# Reshaping a nanobody against the Listeria RQC P-site tRNA stabilizing factor

A helical glutamate stood out at this site on the RQC P-site tRNA stabilizing factor of Listeria monocytogenes serovar 1/2a: the starting nanobody (VHH) surrounded it with two serines, an arginine and a tyrosine. All structures and effects described here were model predictions, untested by experiment.

Target sequence: MATTMRLDKYLKVSRLIKRRTVAKEVAEKGRIAVNGVTAKPGTNVKSGDELVIRFGPKIVTAKIERLEENAKKEQATEMYTIIKEERTDESR

Starting nanobody: QLQLVESGGGLVQAGGSLRLSCTASGSTAPMGWFRQGPGKEREFVAVIYWSSGRTYYVDSVKGRFTISRDNAKNTLYLQMNSLKSEDTAVYYCAAGTYDFPLSYYWGKGTRVTVSS

Folding the sequences together gives this model.
Amino acid sequence: MATTMRLDKYLKVSRLIKRRTVAKEVAEKGRIAVNGVTAKPGTNVKSGDELVIRFGPKIVTAKIERLEENAKKEQATEMYTIIKEERTDESR
Amino acid sequence: QLQLVESGGGLVQAGGSLRLSCTASGSTAPMGWFRQGPGKEREFVAVIYWSSGRTYYVDSVKGRFTISRDNAKNTLYLQMNSLKSEDTAVYYCAAGTYDFPLSYYWGKGTRVTVSS
């Protein structure tokens, strides 16, 4: 089905992690889970999936709402809903 | 420096209604509501995207809550109908920005208590 996208592409297009090198690094370090399973940059994602992203002192949970190949800035924010934000209080 | 001020919380009987308001001091992107019940983590309730008008809700409130925005007043609303005791929580207004999507601005919260 044509309704999936690579995780690394999704993060870039949705602008959840605006810099591609950062998005790839975060995913390669195992800091992103898709539906509770640690993901890789090439992991396919779809509408309804939950992403858990560890990014610095934050853990952000986002629900994938829509997949758009070439979203403008405003459309990009509509690709996901941030459903949880936590802070770890730990420095790295 | 965006400031968000919530109001409209209070005590209401189960089956009742409340409308929450959140006034923003500046321009915002998506705006939404979260809540934190006693002994629970803060959870997503609803969001509205201004450019499309699209809305999303947590399943537990679909059909009962309606999020809306009055652009002229820079005010976000949450109309809560058919309230249940499990809706008891501090409700927080949240706003995102296009530049820092992994960080929300948060209001101080408004308390809603639903008595059975």

With each chain numbered sequentially, rather than by an antibody scheme, that glutamate was target E78. Nearby, binder F34 and F44 rested on the strand carrying target I83, while binder L102 in CDR3 covered a hydrophobic patch of target L16, F55 and V60.

## Variant 1: S51R+Y98E+L102M

S51R+Y98E+L102M was predicted to be harmless, ranking about level with the start. Binder R51 lost the serine's hydrogen bond to target E78 and only grazed E74. Binder E98 exchanged aromatic packing on target K73, E74 and T77 for a backbone hydrogen bond with K18. Binder M102 left the leucine's patch for target Y80 and I82. The pose shifted, perhaps letting new contacts offset the losses, and the mutations were not kept.

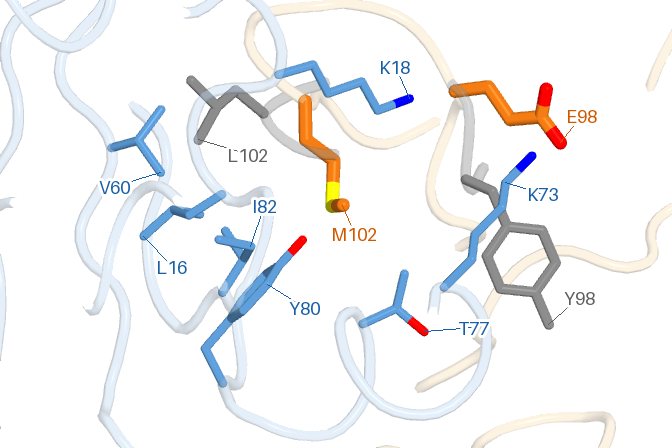
Binder L102M and Y98E near target L16, K18, K73, Y80 and I82, with old side chains gray, new ones orange and target residues blue. The close-ups each come from a single predicted structure, whose polar contacts are dashed; the text goes by what most predictions agree on, which may be fewer bonds.

## Variant 2: A29T+Y49H+G96R

A29T+Y49H+G96R was expected to enhance affinity and became the working design. In CDR2, Y49 had leaned on target T77 and E78 and bonded to the Y80 backbone. The smaller histidine, able to donate and accept hydrogen bonds, bonded to target E65 and T81 instead.

In CDR3, R96 reached where glycine had made no lasting contact, hydrogen bonding to the target's T77 backbone and to Y80, which it also lay against. T29 in CDR1 had no stable partner. The new polar contacts plausibly explained the gain, although no mutation was tested alone.

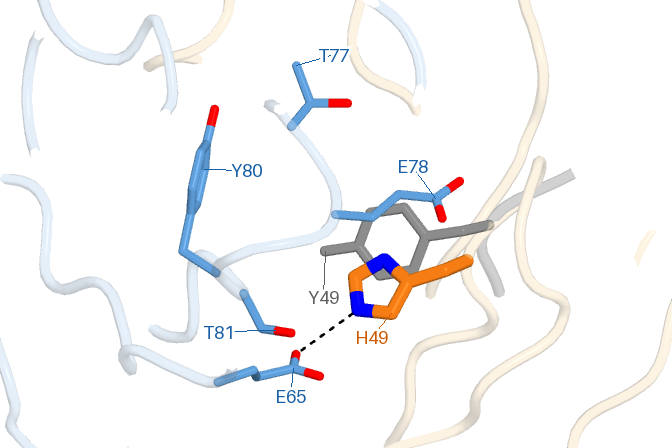
Binder Y49H beside target E65, T77, E78, Y80 and T81.

## Variant 3: S51R+R96G+F100H

S51R+R96G+F100H ranked lower than the working design and was dropped. The complex could not be modelled reliably, leaving only the old contacts as clues. Glycine removed the binder R96 side chain that had engaged target T77 and Y80, while arginine added bulk where the binder S51 backbone had met target E78. Binder F100 had held no consistent contact.

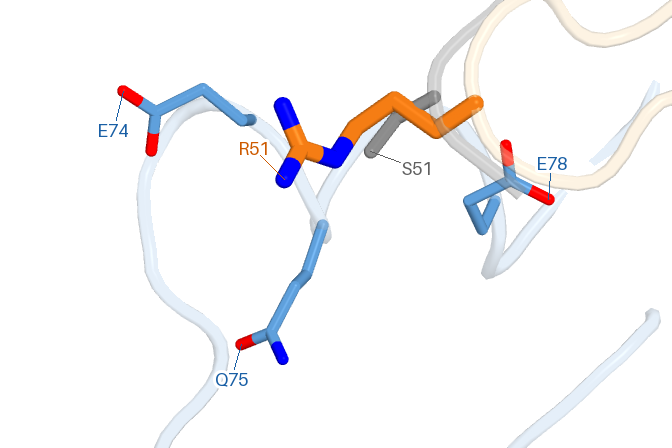
Binder S51R with target E74, Q75 and E78.

## Variant 4: H49S+S51N+R54H

H49S+S51N+R54H was predicted to be very harmful and was discarded. No dependable pose emerged. Serine was probably too short to span target E65 and T81 as binder H49 had, and a mostly neutral histidine was unlikely to preserve binder R54's salt bridge to target E65. Binder S51, bonded to target E78, changed too, so the causes could not be separated.

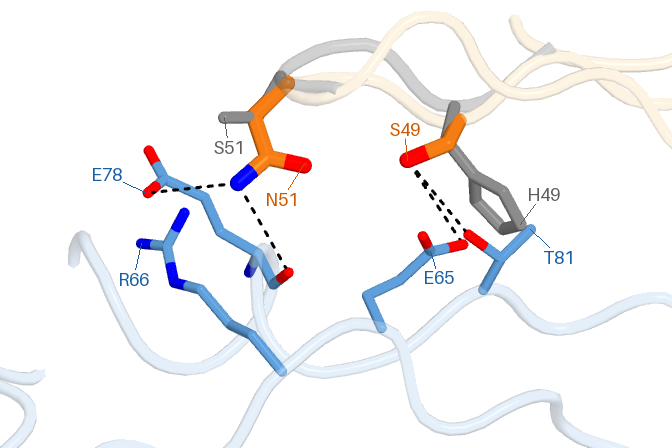
Binder H49S and S51N near target E65, R66, E78 and T81, with the old binder laid onto the new pose.

## Variant 5: R54E+Y56H

R54E+Y56H was expected to reduce affinity, so the working design stood. The charge reversal at binder position 54 replaced a like-charge encounter with target R66 by a salt bridge, but sacrificed the bridge to E65. Binder H56 settled against target E65, abandoning the tyrosine's packing on K63 and T81, and binder H49 lost its hold on that glutamate. Relieving one repulsion apparently did not repay these losses.

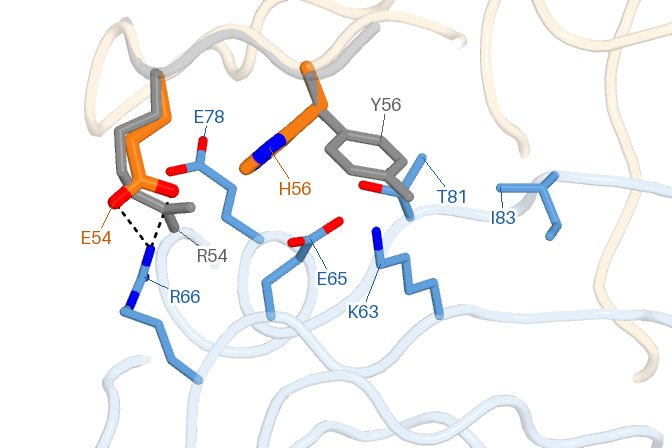
Binder Y56H and R54E among target K63, E65, R66 and T81.

## Variant 6: H49R+L102T

H49R+L102T ranked far lower and was set aside. Its placement on the target was uncertain. A long arginine may have fitted poorly where binder H49 had linked target E65 and T81, and the small, polar threonine offered less hydrophobic surface to target L16, F55 and V60.

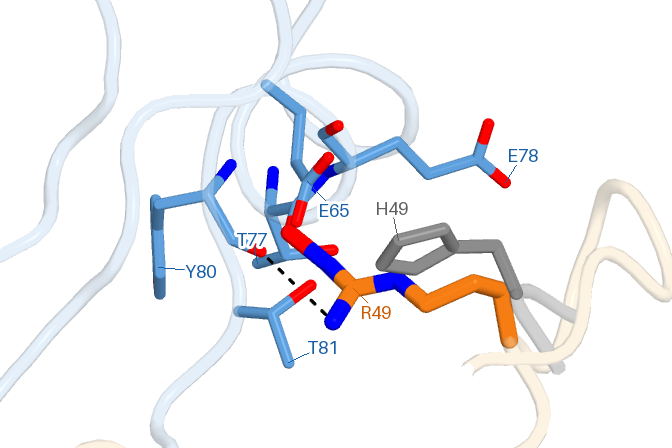
Binder H49R alongside target E65, E78, Y80 and T81.

## Variant 7: H49R+S51K

With H49R+S51K, the nanobody was expected to be a much weaker binder, and neither mutation was kept. Two positive side chains might seem suited to target E65 and E78, yet no convincing pose resulted. Charge alone seemed a poor substitute for the hydrogen-bond geometry around binder H49 and S51.

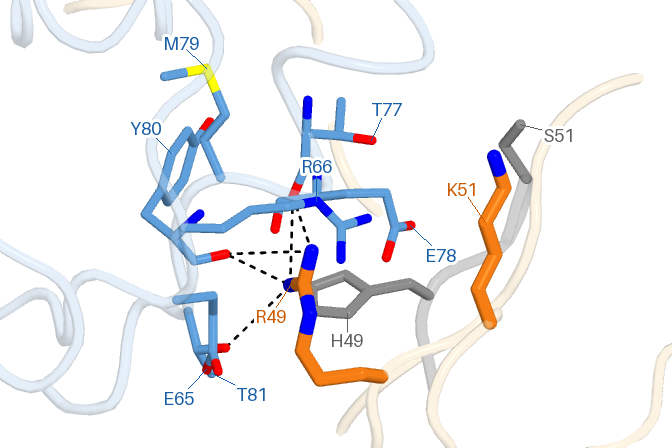
Binder H49R and S51K with target E65, R66, E78 and T81.

## Variant 8: H49K+S51Y+S52Y

H49K+S51Y+S52Y was predicted to be harmful and was not adopted. Binder K49 bonded to target T81 and the T77 and Y80 backbones, but not to E65. Both tyrosines lay against target Q75, while two hydrogen bonds from the former serines to E78 disappeared. Binder R54 also switched its salt bridge from target E65 to E78. The added aromatic surface seemingly could not make up for the disturbed polar network.

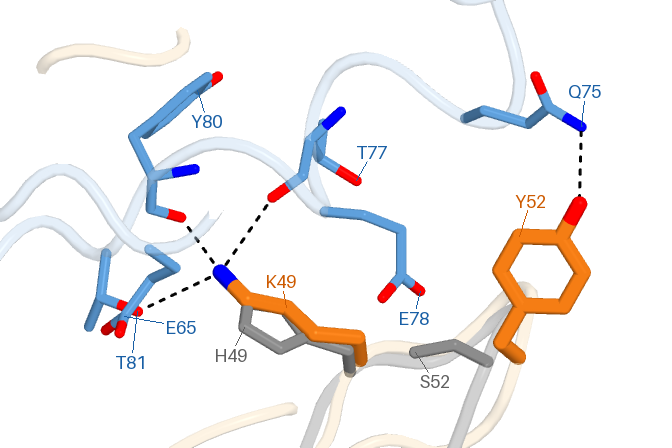
Binder H49K and S52Y near target E65, Q75, E78 and T81.

## Variant 9: P30S+W50I+T97G

P30S+W50I+T97G was expected to enhance affinity greatly and became the working design. The contacts did not explain why. Binder positions 30 and 97 had no persistent partner before or after, and I50 kept the tryptophan's backbone hydrogen bond to target E78. Binder H49 even lost its packing against target E65, though their hydrogen bond survived. Changes in loop shape or flexibility may have contributed.

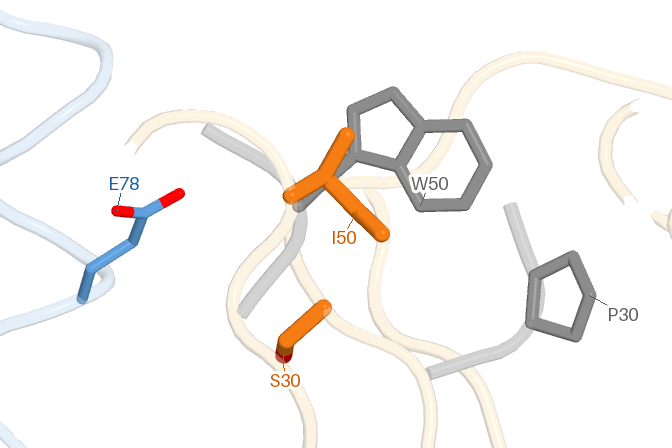
Binder W50I and P30S with target E78.

## Variant 10: H49Y+I50T+R96L

H49Y+I50T+R96L ranked far lower than the new working design and was rejected. Binder Y49 bonded to target T81 and the Y80 backbone but missed E65. Binder L96 still touched target I82, but its hydrocarbon side chain could not replace the arginine's hydrogen bonds to T77 and Y80. Binder positions 50 to 52 all lost their backbone bonds to target E78, suggesting that the whole loop was less well seated.

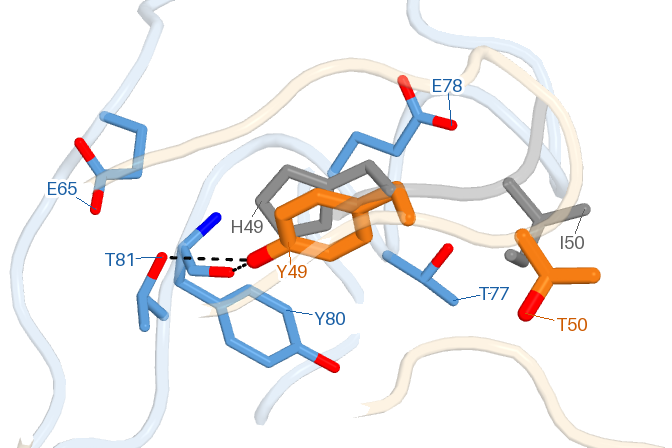
Binder H49Y and I50T beside target E65, E78, Y80 and T81.

## Variant 11: H49Y+S103Y

H49Y+S103Y was predicted to be strongly harmful, leaving the working design unchanged. Binder Y49 again lacked the bond to target E65. Binder Y103 traded the serine's hydrogen bond to target K58 for packing on I82 and a backbone bond with E85. Framework residues F34 and V47 lost contact with target I83 and T81, respectively, so the larger rings may have disturbed the fit along that strand.

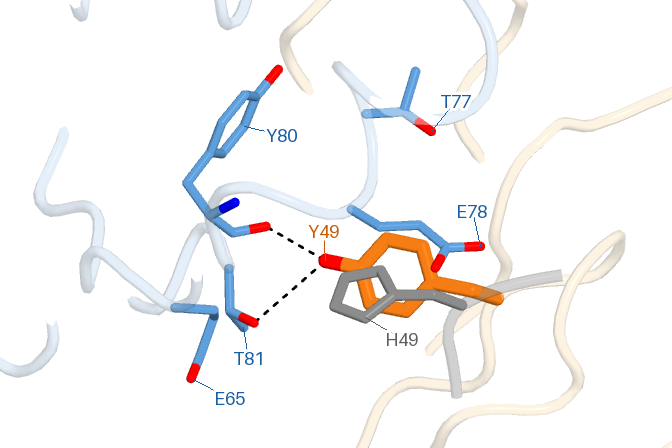
Binder H49Y among target E65, T77, E78, Y80 and T81.

## Variant 12: T29A+H49R+S51G

T29A+H49R+S51G was expected to reduce affinity sharply and was not carried forward. Binder R49 gained a salt bridge to target E78 and bonds to the T77 and Y80 backbones, but gave up E65. Binder G51 and I50 lost their backbone bonds to target E78, possibly because glycine loosened the loop. Binder position 29 only brushed the target either way.

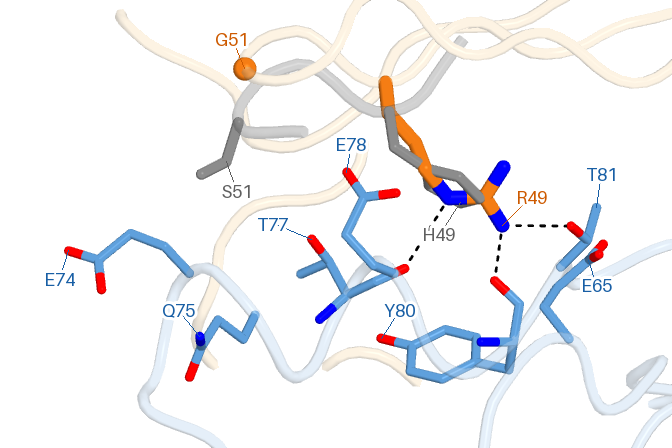
Binder H49R and S51G near target E65, T77, E78 and Y80.

## Variant 13: F100G+L102P

F100G+L102P was predicted to be helpful and entered the working design. Binder P102 retained the leucine's contacts with target L16 and F55, while losing V60 and a backbone bond to K58. Binder position 100 remained without a regular partner. Elsewhere, binder D99 gained a salt bridge to target K73, though binder R96 and S103 each lost a hydrogen bond. The contacts alone did not account for the gain; flexible glycine and rigid proline may together have favored a suitable CDR3 turn.

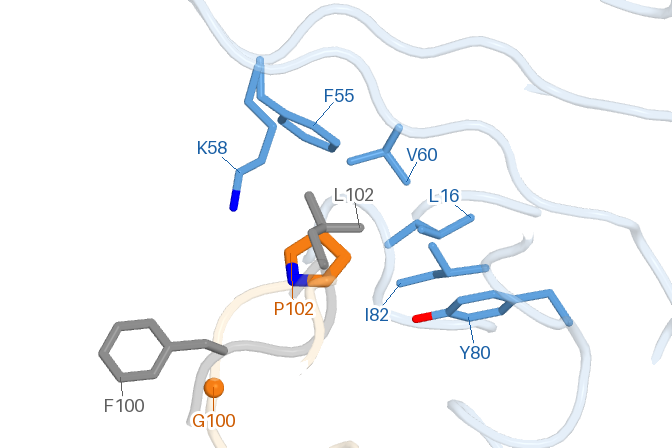
Binder L102P and F100G with target L16, F55, K58 and V60.

## Variant 14: S51Y+S52R+D99Y

S51Y+S52R+D99Y was expected to give a weaker binder and was left out. Binder Y51 lay across target E74, Q75 and E78 but lost its backbone bond. Binder R52 gave up the serine's side-chain bond to target E78 and brought positive charge near R66. Binder Y99 reduced the salt bridge with target K73 to a hydrogen bond, and binder H49 no longer bonded to target E65. Any of these changes could have contributed.

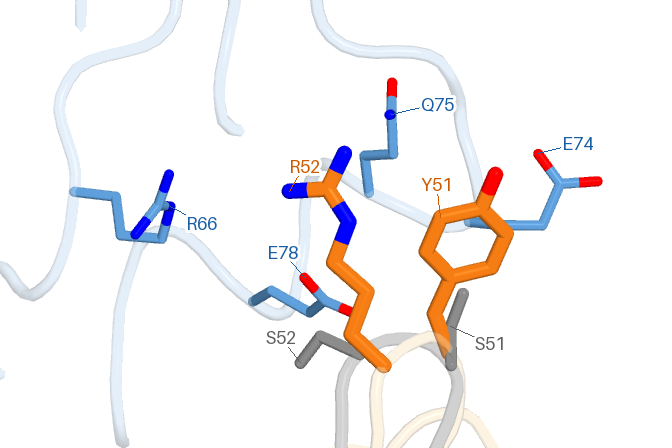
Binder S51Y and S52R beside target R66, E74, Q75 and E78.

## The final design: A29T+P30S+Y49H+W50I+G96R+T97G+F100G+L102P

The best design combined variants 2, 9 and 13. It ranked far higher than the start, and its interface was predicted with confidence.

Final nanobody: QLQLVESGGGLVQAGGSLRLSCTASGSTTSMGWFRQGPGKEREFVAVIHISSGRTYYVDSVKGRFTISRDNAKNTLYLQMNSLKSEDTAVYYCAARGYDGPPSYYWGKGTRVTVSS

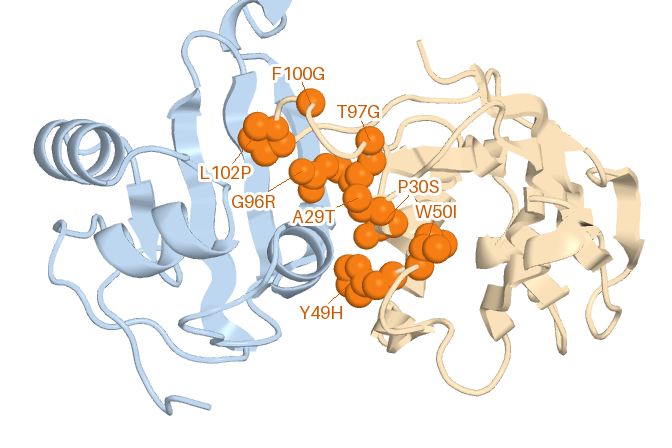
The whole final complex, with the target pale blue, the binder pale orange and side chains differing from the start as orange spheres.

## What this target wanted from a binder

The predictions favored a compact polar network in CDR2: H49 bridging target E65 and T81, and the backbone of binder positions 50 to 52, plus the S52 hydroxyl, holding target E78. Binder R54 and Y56 were preferred as a pair over glutamate and histidine, despite nearby target R66.

In CDR3, the favored design placed the long, hydrogen-bonding R96 against target Y80 and I82, acidic D99 opposite target K73, and nonpolar P102 on target L16 and F55. Hydrophobic and aromatic binder residues F34, F44, V47 and Y104 covered the target strand from T81 to I83.

The predictions disfavored combinations that replaced binder H49, crowded S51 and S52 with large side chains, or removed R96. Because mutations always came in groups, these were trends rather than isolated effects. Overall, the models favored preserving the hydrogen bonds to target E65 and E78 over adding bulk or positive charge around them.